The target is a PepSY domain-containing protein from Alphaproteobacteria. The site studied here combined an acid-rich strand near its C-terminus, the region around Val63 and Asp64, and a hydrophobic stretch near its N-terminus. Every structure and binding effect described here was predicted by computer, and none was measured.

Target sequence: MKKTLLAAIMMLAAVPAFAEPSCNPGAELTPIWQSIKTFEDEGGEVMSFKINGGGCYEIYGKVDGANMEVFFDPNTGEELDRIEA

The binder was a nanobody, numbered sequentially along its chain, with this starting sequence: QVQLQESGGGLVQAGGSLRLSCAASGSKSPFSIMGWYRQAPGKQRELLASITIAGITDYADSVKDRFTISRDNAKNTVYLQINSLKPEDTAVYYCNSARGRRYGGPLQYWGQGTQVTVSS

The predicted pose of the binder on its target:
Amino acid sequence: MKKTLLAAIMMLAAVPAFAEPSCNPGAELTPIWQSIKTFEDEGGEVMSFKINGGGCYEIYGKVDGANMEVFFDPNTGEELDRIEA
Amino acid sequence: QVQLQESGGGLVQAGGSLRLSCAASGSKSPFSIMGWYRQAPGKQRELLASITIAGITDYADSVKDRFTISRDNAKNTVYLQINSLKPEDTAVYYCNSARGRRYGGPLQYWGQGTQVTVSS
Repeated sequence: MKKTLLAAIMMLAAVPAFAEPSCNPGAELTPIWQSIKTFEDEGGEVMSFKINGGGCYEIYGKVDGANMEVFFDPNTGEELDRIEA
Repeated sequence: QVQLQESGGGLVQAGGSLRLSCAASGSKSPFSIMGWYRQAPGKQRELLASITIAGITDYADSVKDRFTISRDNAKNTVYLQINSLKPEDTAVYYCNSARGRRYGGPLQYWGQGTQVTVSS
């Protein structure tokens, strides 16, 4: 919907704090295993999955030895953002 | 261990085009945001364009009609197409990427830069 401050944050002179994406799940959601497979295909190890308080799909897992929180739009299956946990 | 490597710079005549590429190594995880900066001698480094992992772009006003940023998350690579080049576009072009952290400050990485020289 709107460009988030996340897009501009970490590469500019002033670095705003991370803000979790917001989602608005519709009537027909993408399958959760699609997001899981995407994460596993990059070599990620899924530790948990949930629909979070913002309405997004959220994977908590490990990539390259780092714990990651990865956020997906449940309507499109597209990744919105990720952070190191 | 994360390293960013720019390529695609060089000498080009005014009115020409170049495509810059920046590949990240040492991490399989895509970055939250990637972008391109440039710095001409005696000037401050300026942000040209950025692109989020979701594909949302932002451009500096001075270049938004001539430059196009894109990325390939699977290859962990960001690109900058630079068209209608002018002598004032001569600079070192730098790739930047960043990833947020739940705890602590963000992680930010810079490439070594690639020279773009536009002759009149």

Initially, CDR1 reached target Val63, Asp64, Asp81 and Arg82, CDR2 lay against target residues 79 to 82, and CDR3 paired its backbone with target Glu84. Each variant was built from and compared with the reference, meaning the best design so far.

## Variant 1

Pro30→Ser + Ser97→Tyr was predicted to be tolerated, with no clear gain, and was not kept. In CDR1, Pro30 had rested against target Arg82, whereas serine only grazed Arg82 and Glu42. Position 97 in CDR3 made no stable contact with either side chain. The proline's packing therefore seemed dispensable.

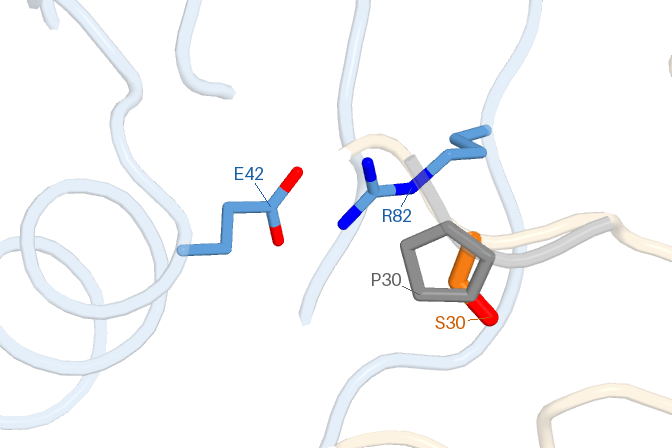
Pro30→Ser near target Glu42 and Arg82, with the old side chain gray, the new one orange and target residues blue. In every panel, a dashed line is a polar contact in that particular model; a bond that most other predictions lack is treated as absent in the text.

## Variant 2

Ser29→Asn + Ile33→Arg was predicted to improve binding and became the reference. Asn29 kept the serine's contact with target Val63 and hydrogen bond to Arg82, and also reached Met68. Arg33 brushed target Pro16, where isoleucine had made no lasting contact. The pose shifted, and binder Arg99 lost its salt bridge to target Glu84. Asparagine's longer reach may have helped, but neither CDR1 change was tested alone.

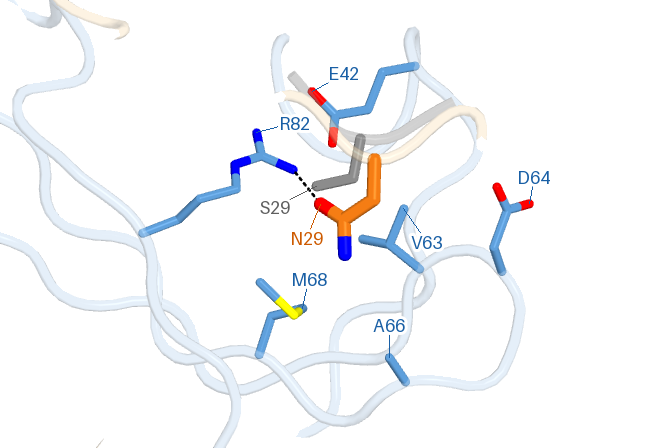
Ser29→Asn among target Val63, Met68 and Arg82.

## Variant 3

The calculation strongly disfavored Ser27→Gly + Pro106→Ser, and no reliable pose emerged. In the reference, Ser27 in CDR1 lightly touched target Asp64, and Pro106 in CDR3 sat against target Val15. Both changes add backbone freedom and may have loosened the loops, though their effects could not be separated.

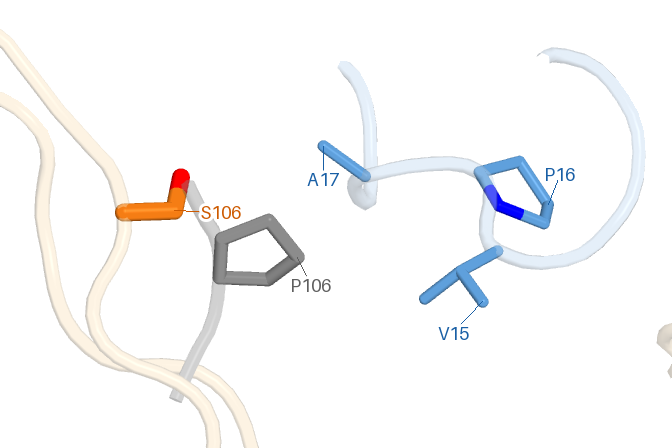
Pro106→Ser beside target Val15, Pro16 and Ala17.

## Variant 4

Ser27→Arg + Lys28→Arg + Arg102→Trp gave a far poorer predicted binder, which could not be placed with confidence. Ser27 and Lys28 had met target Asp64, the latter through a backbone hydrogen bond. Arg102 in CDR3 had formed salt bridges with target Glu20 and Glu69 and lain against Ile83 and Ala85. Tryptophan cannot replace that charge, making it a plausible but unproven cause.

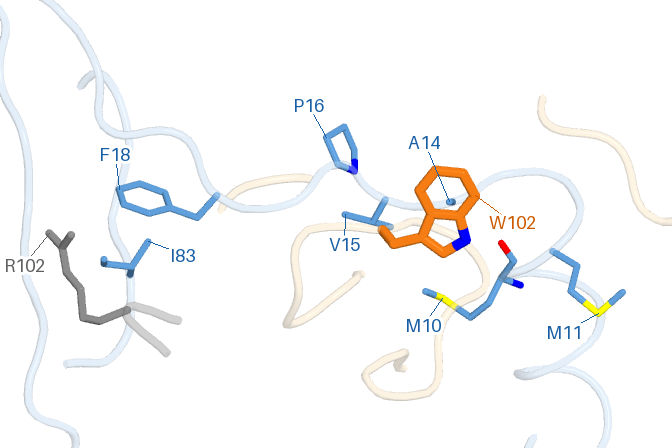
Arg102→Trp laid onto the earlier pose, with target Val15, Phe18 and Ile83.

## Variant 5

Gly100→Phe was computed to be favorable and was carried forward. Glycine had offered only a backbone hydrogen bond to target Glu84. Phenylalanine preserved it and added a ring against target Val15, Phe18 and Ile83, probably covering hydrophobic surface that glycine left bare. Elsewhere, binder Arg33 gained a salt bridge to target Asp81, and binder Gln108 a hydrogen bond to the backbone of target Ala13.

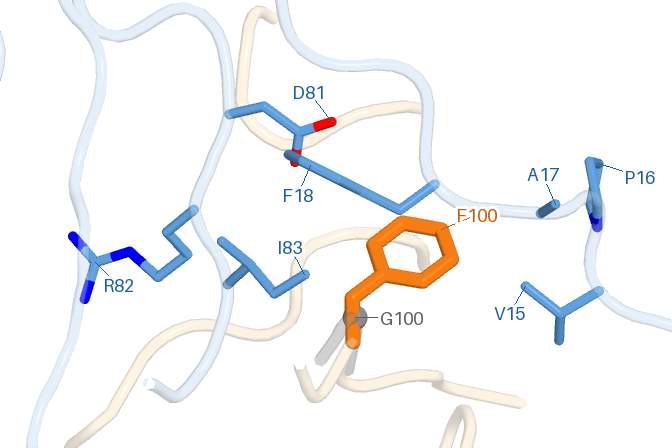
Gly100→Phe among target Val15, Phe18 and Ile83.

## Variant 6

Ile53→Glu + Arg99→Lys + Phe100→Leu was predicted to impair binding severely. Ile53 in CDR2 had packed along target Glu79, Asp81 and Arg82, whereas glutamate put a negative charge next to Glu79. Leu100 kept target Phe18 and Ile83 but lost Val15, and binder Asn29 lost its bond to target Arg82. Lys99 did gain a salt bridge to target Glu84. Charge repulsion and reduced packing could both have contributed to the decline.

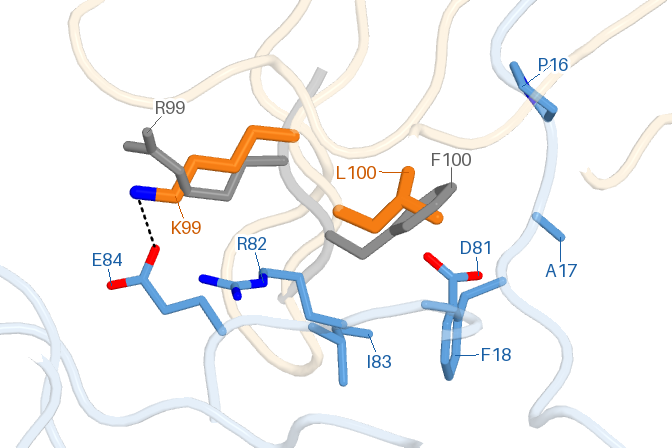
Phe100→Leu and Arg99→Lys near target Phe18, Ile83 and Glu84.

## Variant 7

Arg33→Leu left predicted binding about the same, so the reference stood. The salt bridge to target Asp81 gave way to nonpolar contact with target Pro16. Position 33 apparently could use either neighbor to similar effect.

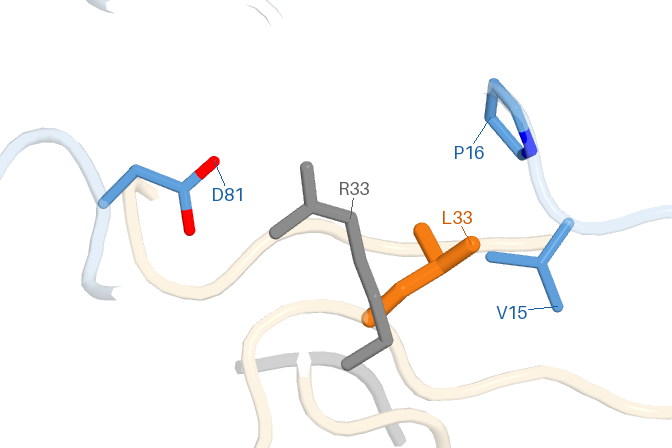
Arg33→Leu with target Val15, Pro16 and Asp81.

## Variant 8

Asn29→Thr + Gln108→Asp was computed to be highly unfavorable. Threonine still hydrogen-bonded to target Arg82 but no longer packed against Val63 or Met68. In CDR3, Asp108 lost the glutamine's bond to the target Ala13 backbone and scarcely reached Val15. Either loss could have mattered, and a carboxylate is generally a poor partner for such a nonpolar stretch.

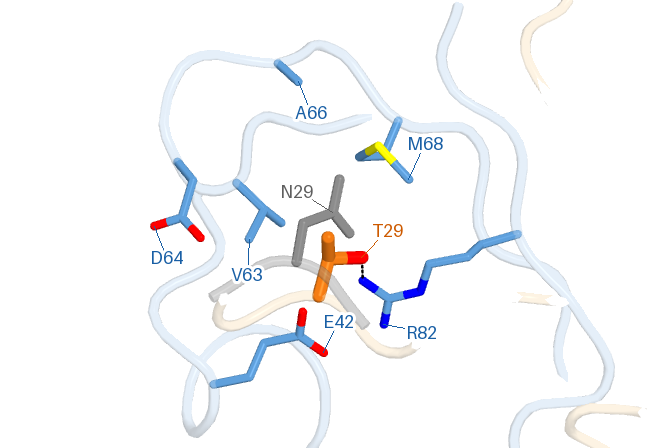
Asn29→Thr near target Val63, Met68 and Arg82.

## Variant 9

For Ala54→Gly + Gly55→Arg in CDR2, the calculation was essentially neutral, and neither change was retained. Ala54 had packed against target Leu80, while glycine formed a backbone hydrogen bond with it. Arg55 added only a glancing contact with target Glu78. Losses elsewhere, including binder Arg33's salt bridge to target Asp81, may have offset these additions.

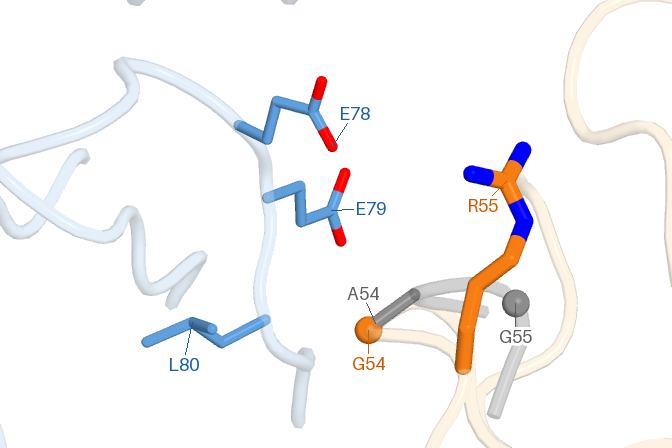
Ala54→Gly and Gly55→Arg beside target Glu78, Glu79 and Leu80.

## Variant 10

Ala54→Gln + Phe100→Asp was predicted to be very damaging and yielded no dependable pose. Aspartate would put a charge where the ring had met target Val15, Phe18 and Ile83. Glutamine might also crowd target Leu80, where alanine had fitted. Either explanation remained possible.

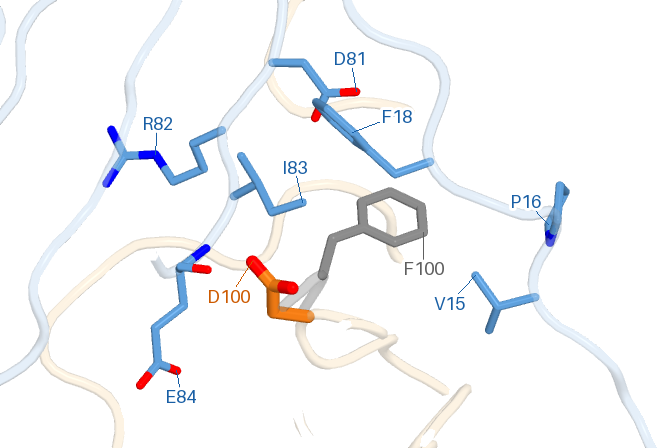
Phe100→Asp laid onto the earlier pose, near target Val15, Phe18 and Ile83.

## Variant 11

Ala54→Gly alone was neither favored nor disfavored by the calculation and was set aside. Side-chain packing on target Leu80 was again exchanged for a backbone hydrogen bond. Binder Ile53 gained contact with that leucine, while binder Arg33 lost its salt bridge to target Asp81, suggesting a roughly even trade.

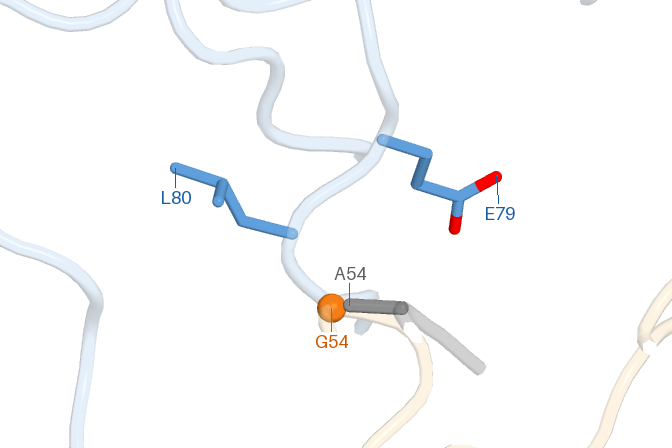
Ala54→Gly beside target Glu79 and Leu80.

## Variant 12

Pro30→Gly + Arg33→Leu + Ala54→Gly produced a better predicted binder and became the reference. Gly30 gave up the proline's contacts with target Glu42 and Arg82. Leu33 exchanged the Asp81 salt bridge for packing on target Pro16, and Gly54 bonded to the backbone of target Leu80. Binder Asn29 and framework Tyr37 gained hydrogen bonds to the backbones of target Val63 and Ala14, respectively.

The changes at 33 and 54 had each been neutral alone. Glycine at 30 may have let CDR1 settle differently, but it was never isolated, so the gain belongs to the combination.

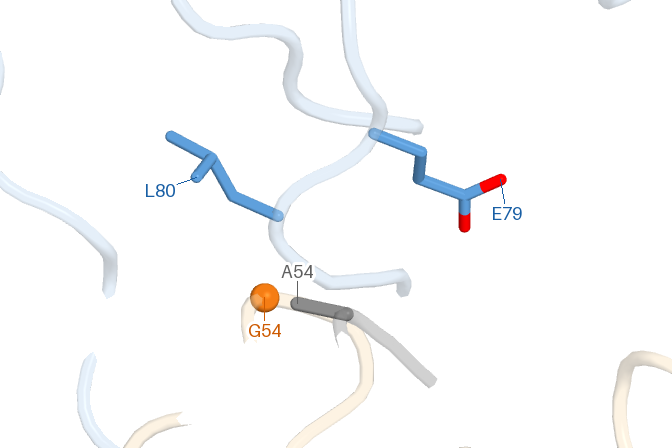
Ala54→Gly with target Glu79 and Leu80.

## Variant 13

Phe100→Asn was predicted to impair binding. Asparagine kept the backbone bond to target Glu84 and still touched Phe18 and Ile83, but lost Ala17. Binder Gln108 also lost its bond to target Ala13. A small polar amide presumably covered this hydrophobic patch less well than the ring had.

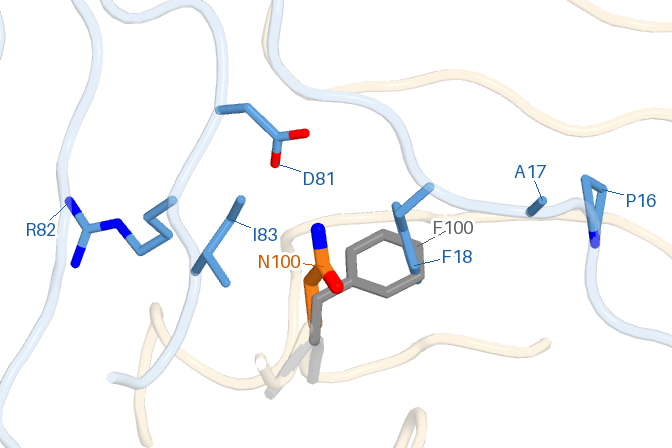
Phe100→Asn near target Ala17, Phe18 and Ile83.

## Variant 14

Ile53→Leu + Arg101→Ser + Arg102→Tyr was heavily disfavored by the calculation, with no trustworthy pose. Ile53 had lain along target Glu79, Leu80 and Asp81, Arg101 against Glu84, and Arg102 between Glu20 and Glu69. Removing two positive charges facing acidic residues seemed the likeliest problem, although no single change could be blamed.

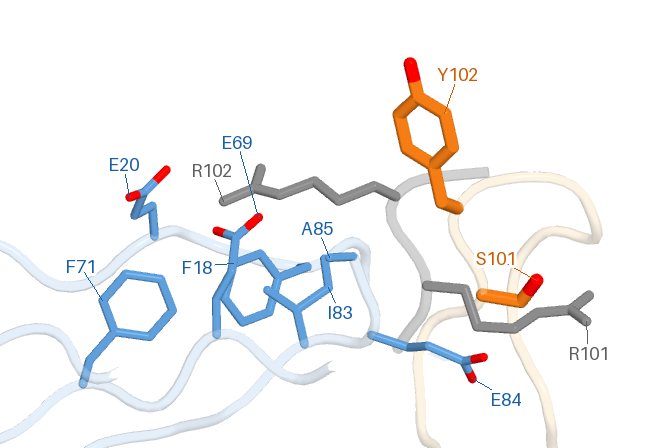
Arg102→Tyr and Arg101→Ser laid onto the earlier pose, near target Glu20, Glu69 and Glu84.

## Variant 15

Gly54→Asp + Tyr103→Thr was a much poorer predicted binder, and its placement was uncertain. Gly54 had bonded to the backbone of target Leu80, so aspartate would add bulk and negative charge near Glu79 and Asp81. Tyr103 in CDR3 had only skimmed target Ala85, but it might have supported the loop's shape.

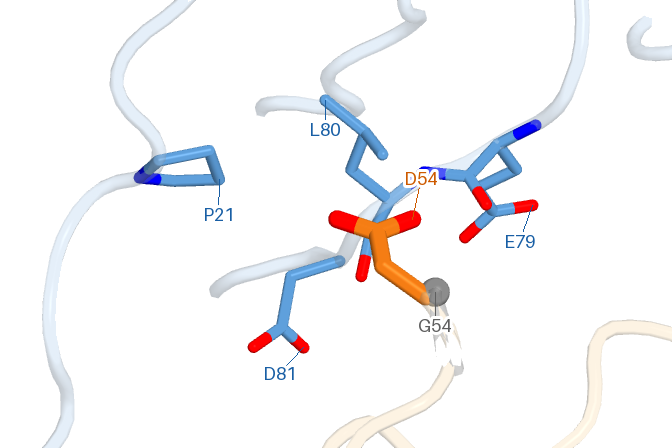
Gly54→Asp laid onto the earlier pose, beside target Glu79, Leu80 and Asp81.

## Variant 16

Arg102→Lys was predicted to be tolerated, but did not displace the reference. Lysine kept the salt bridge to target Glu69, the packing on Ile83 and Ala85, and the backbone bond to Glu84. Only the bridge to target Glu20 disappeared, suggesting that one was enough.

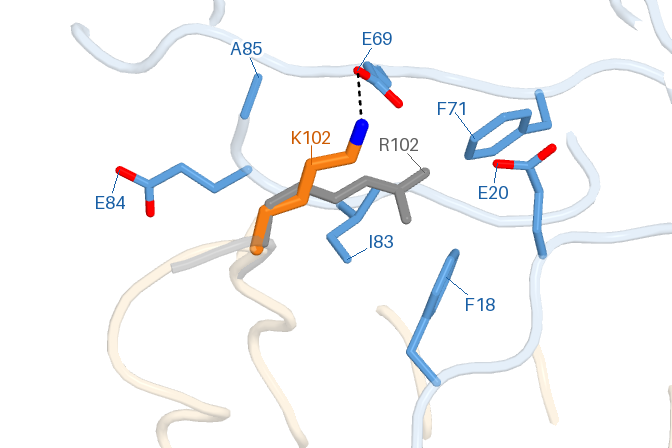
Arg102→Lys among target Glu20, Glu69, Ile83 and Ala85.

## Variant 17

Arg102→Asn was computed to be strongly unfavorable, leaving no convincing pose. Asparagine lacks both the charge that had paired with target Glu20 and Glu69 and the long stem that had lain against Ile83 and Ala85. Together with the lysine result, this pointed to a need for a long, positive side chain.

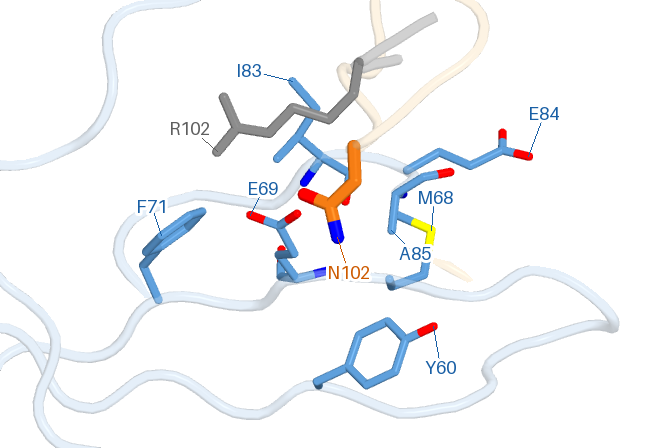
Arg102→Asn laid onto the earlier pose, near target Glu69, Ile83 and Ala85.

## Variant 18

Ile53→Met made little difference to predicted binding and was not adopted. Methionine kept the contacts with target Glu79 and Asp81 and exchanged Leu80 for Arg82. This position seemed to accept more than one nonpolar shape.

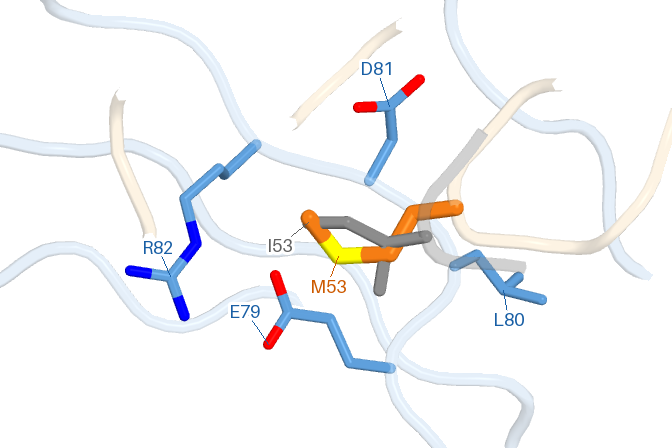
Ile53→Met along target Glu79, Leu80, Asp81 and Arg82.

## The final design and what the target wants

The best design overall was variant 12, a far better predicted binder than the start, with a confidently modelled interface. Relative to the start, it carried Ser29→Asn + Pro30→Gly + Ile33→Leu + Ala54→Gly + Gly100→Phe.

Final sequence: QVQLQESGGGLVQAGGSLRLSCAASGSKNGFSLMGWYRQAPGKQRELLASITIGGITDYADSVKDRFTISRDNAKNTVYLQINSLKPEDTAVYYCNSARFRRYGGPLQYWGQGTQVTVSS

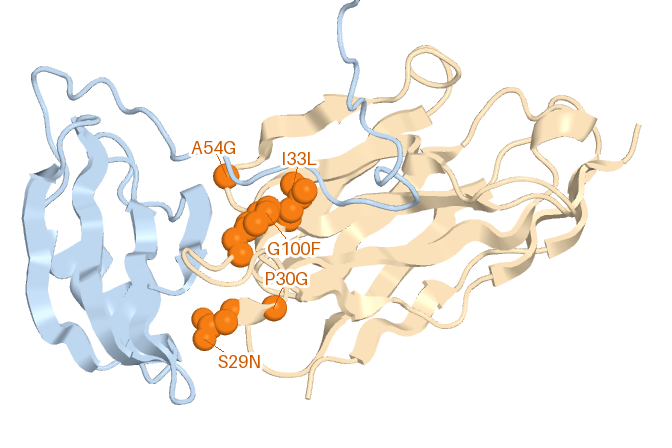
The final complex, with the target pale blue, the binder pale orange and side chains differing from the start as orange spheres.

The clearest predicted preferences lay in CDR3, where binder positions 100 and 102 both paired their backbones with target Glu84. At 100, the predictions favored a large hydrophobic ring against target Phe18 and Ile83. At 102, they favored arginine or lysine reaching target Glu69.

Support elsewhere came more from combined changes. The best design used Asn29 to link target Val63, Met68 and Arg82, glycine at 30, and Gly54 against the target Leu80 backbone. Pro106 and Gln108 met the target's hydrophobic N-terminal stretch. Position 33 accepted leucine or arginine, and position 53 isoleucine or methionine.

The predictions argued against a small polar residue at 100 and against losing the long, positive side chain at 102. Less directly, they warned against acidic residues at 53, 54, 100 or 108, since every variant placing one beside the target's acidic strand or hydrophobic patch was computed to be much worse.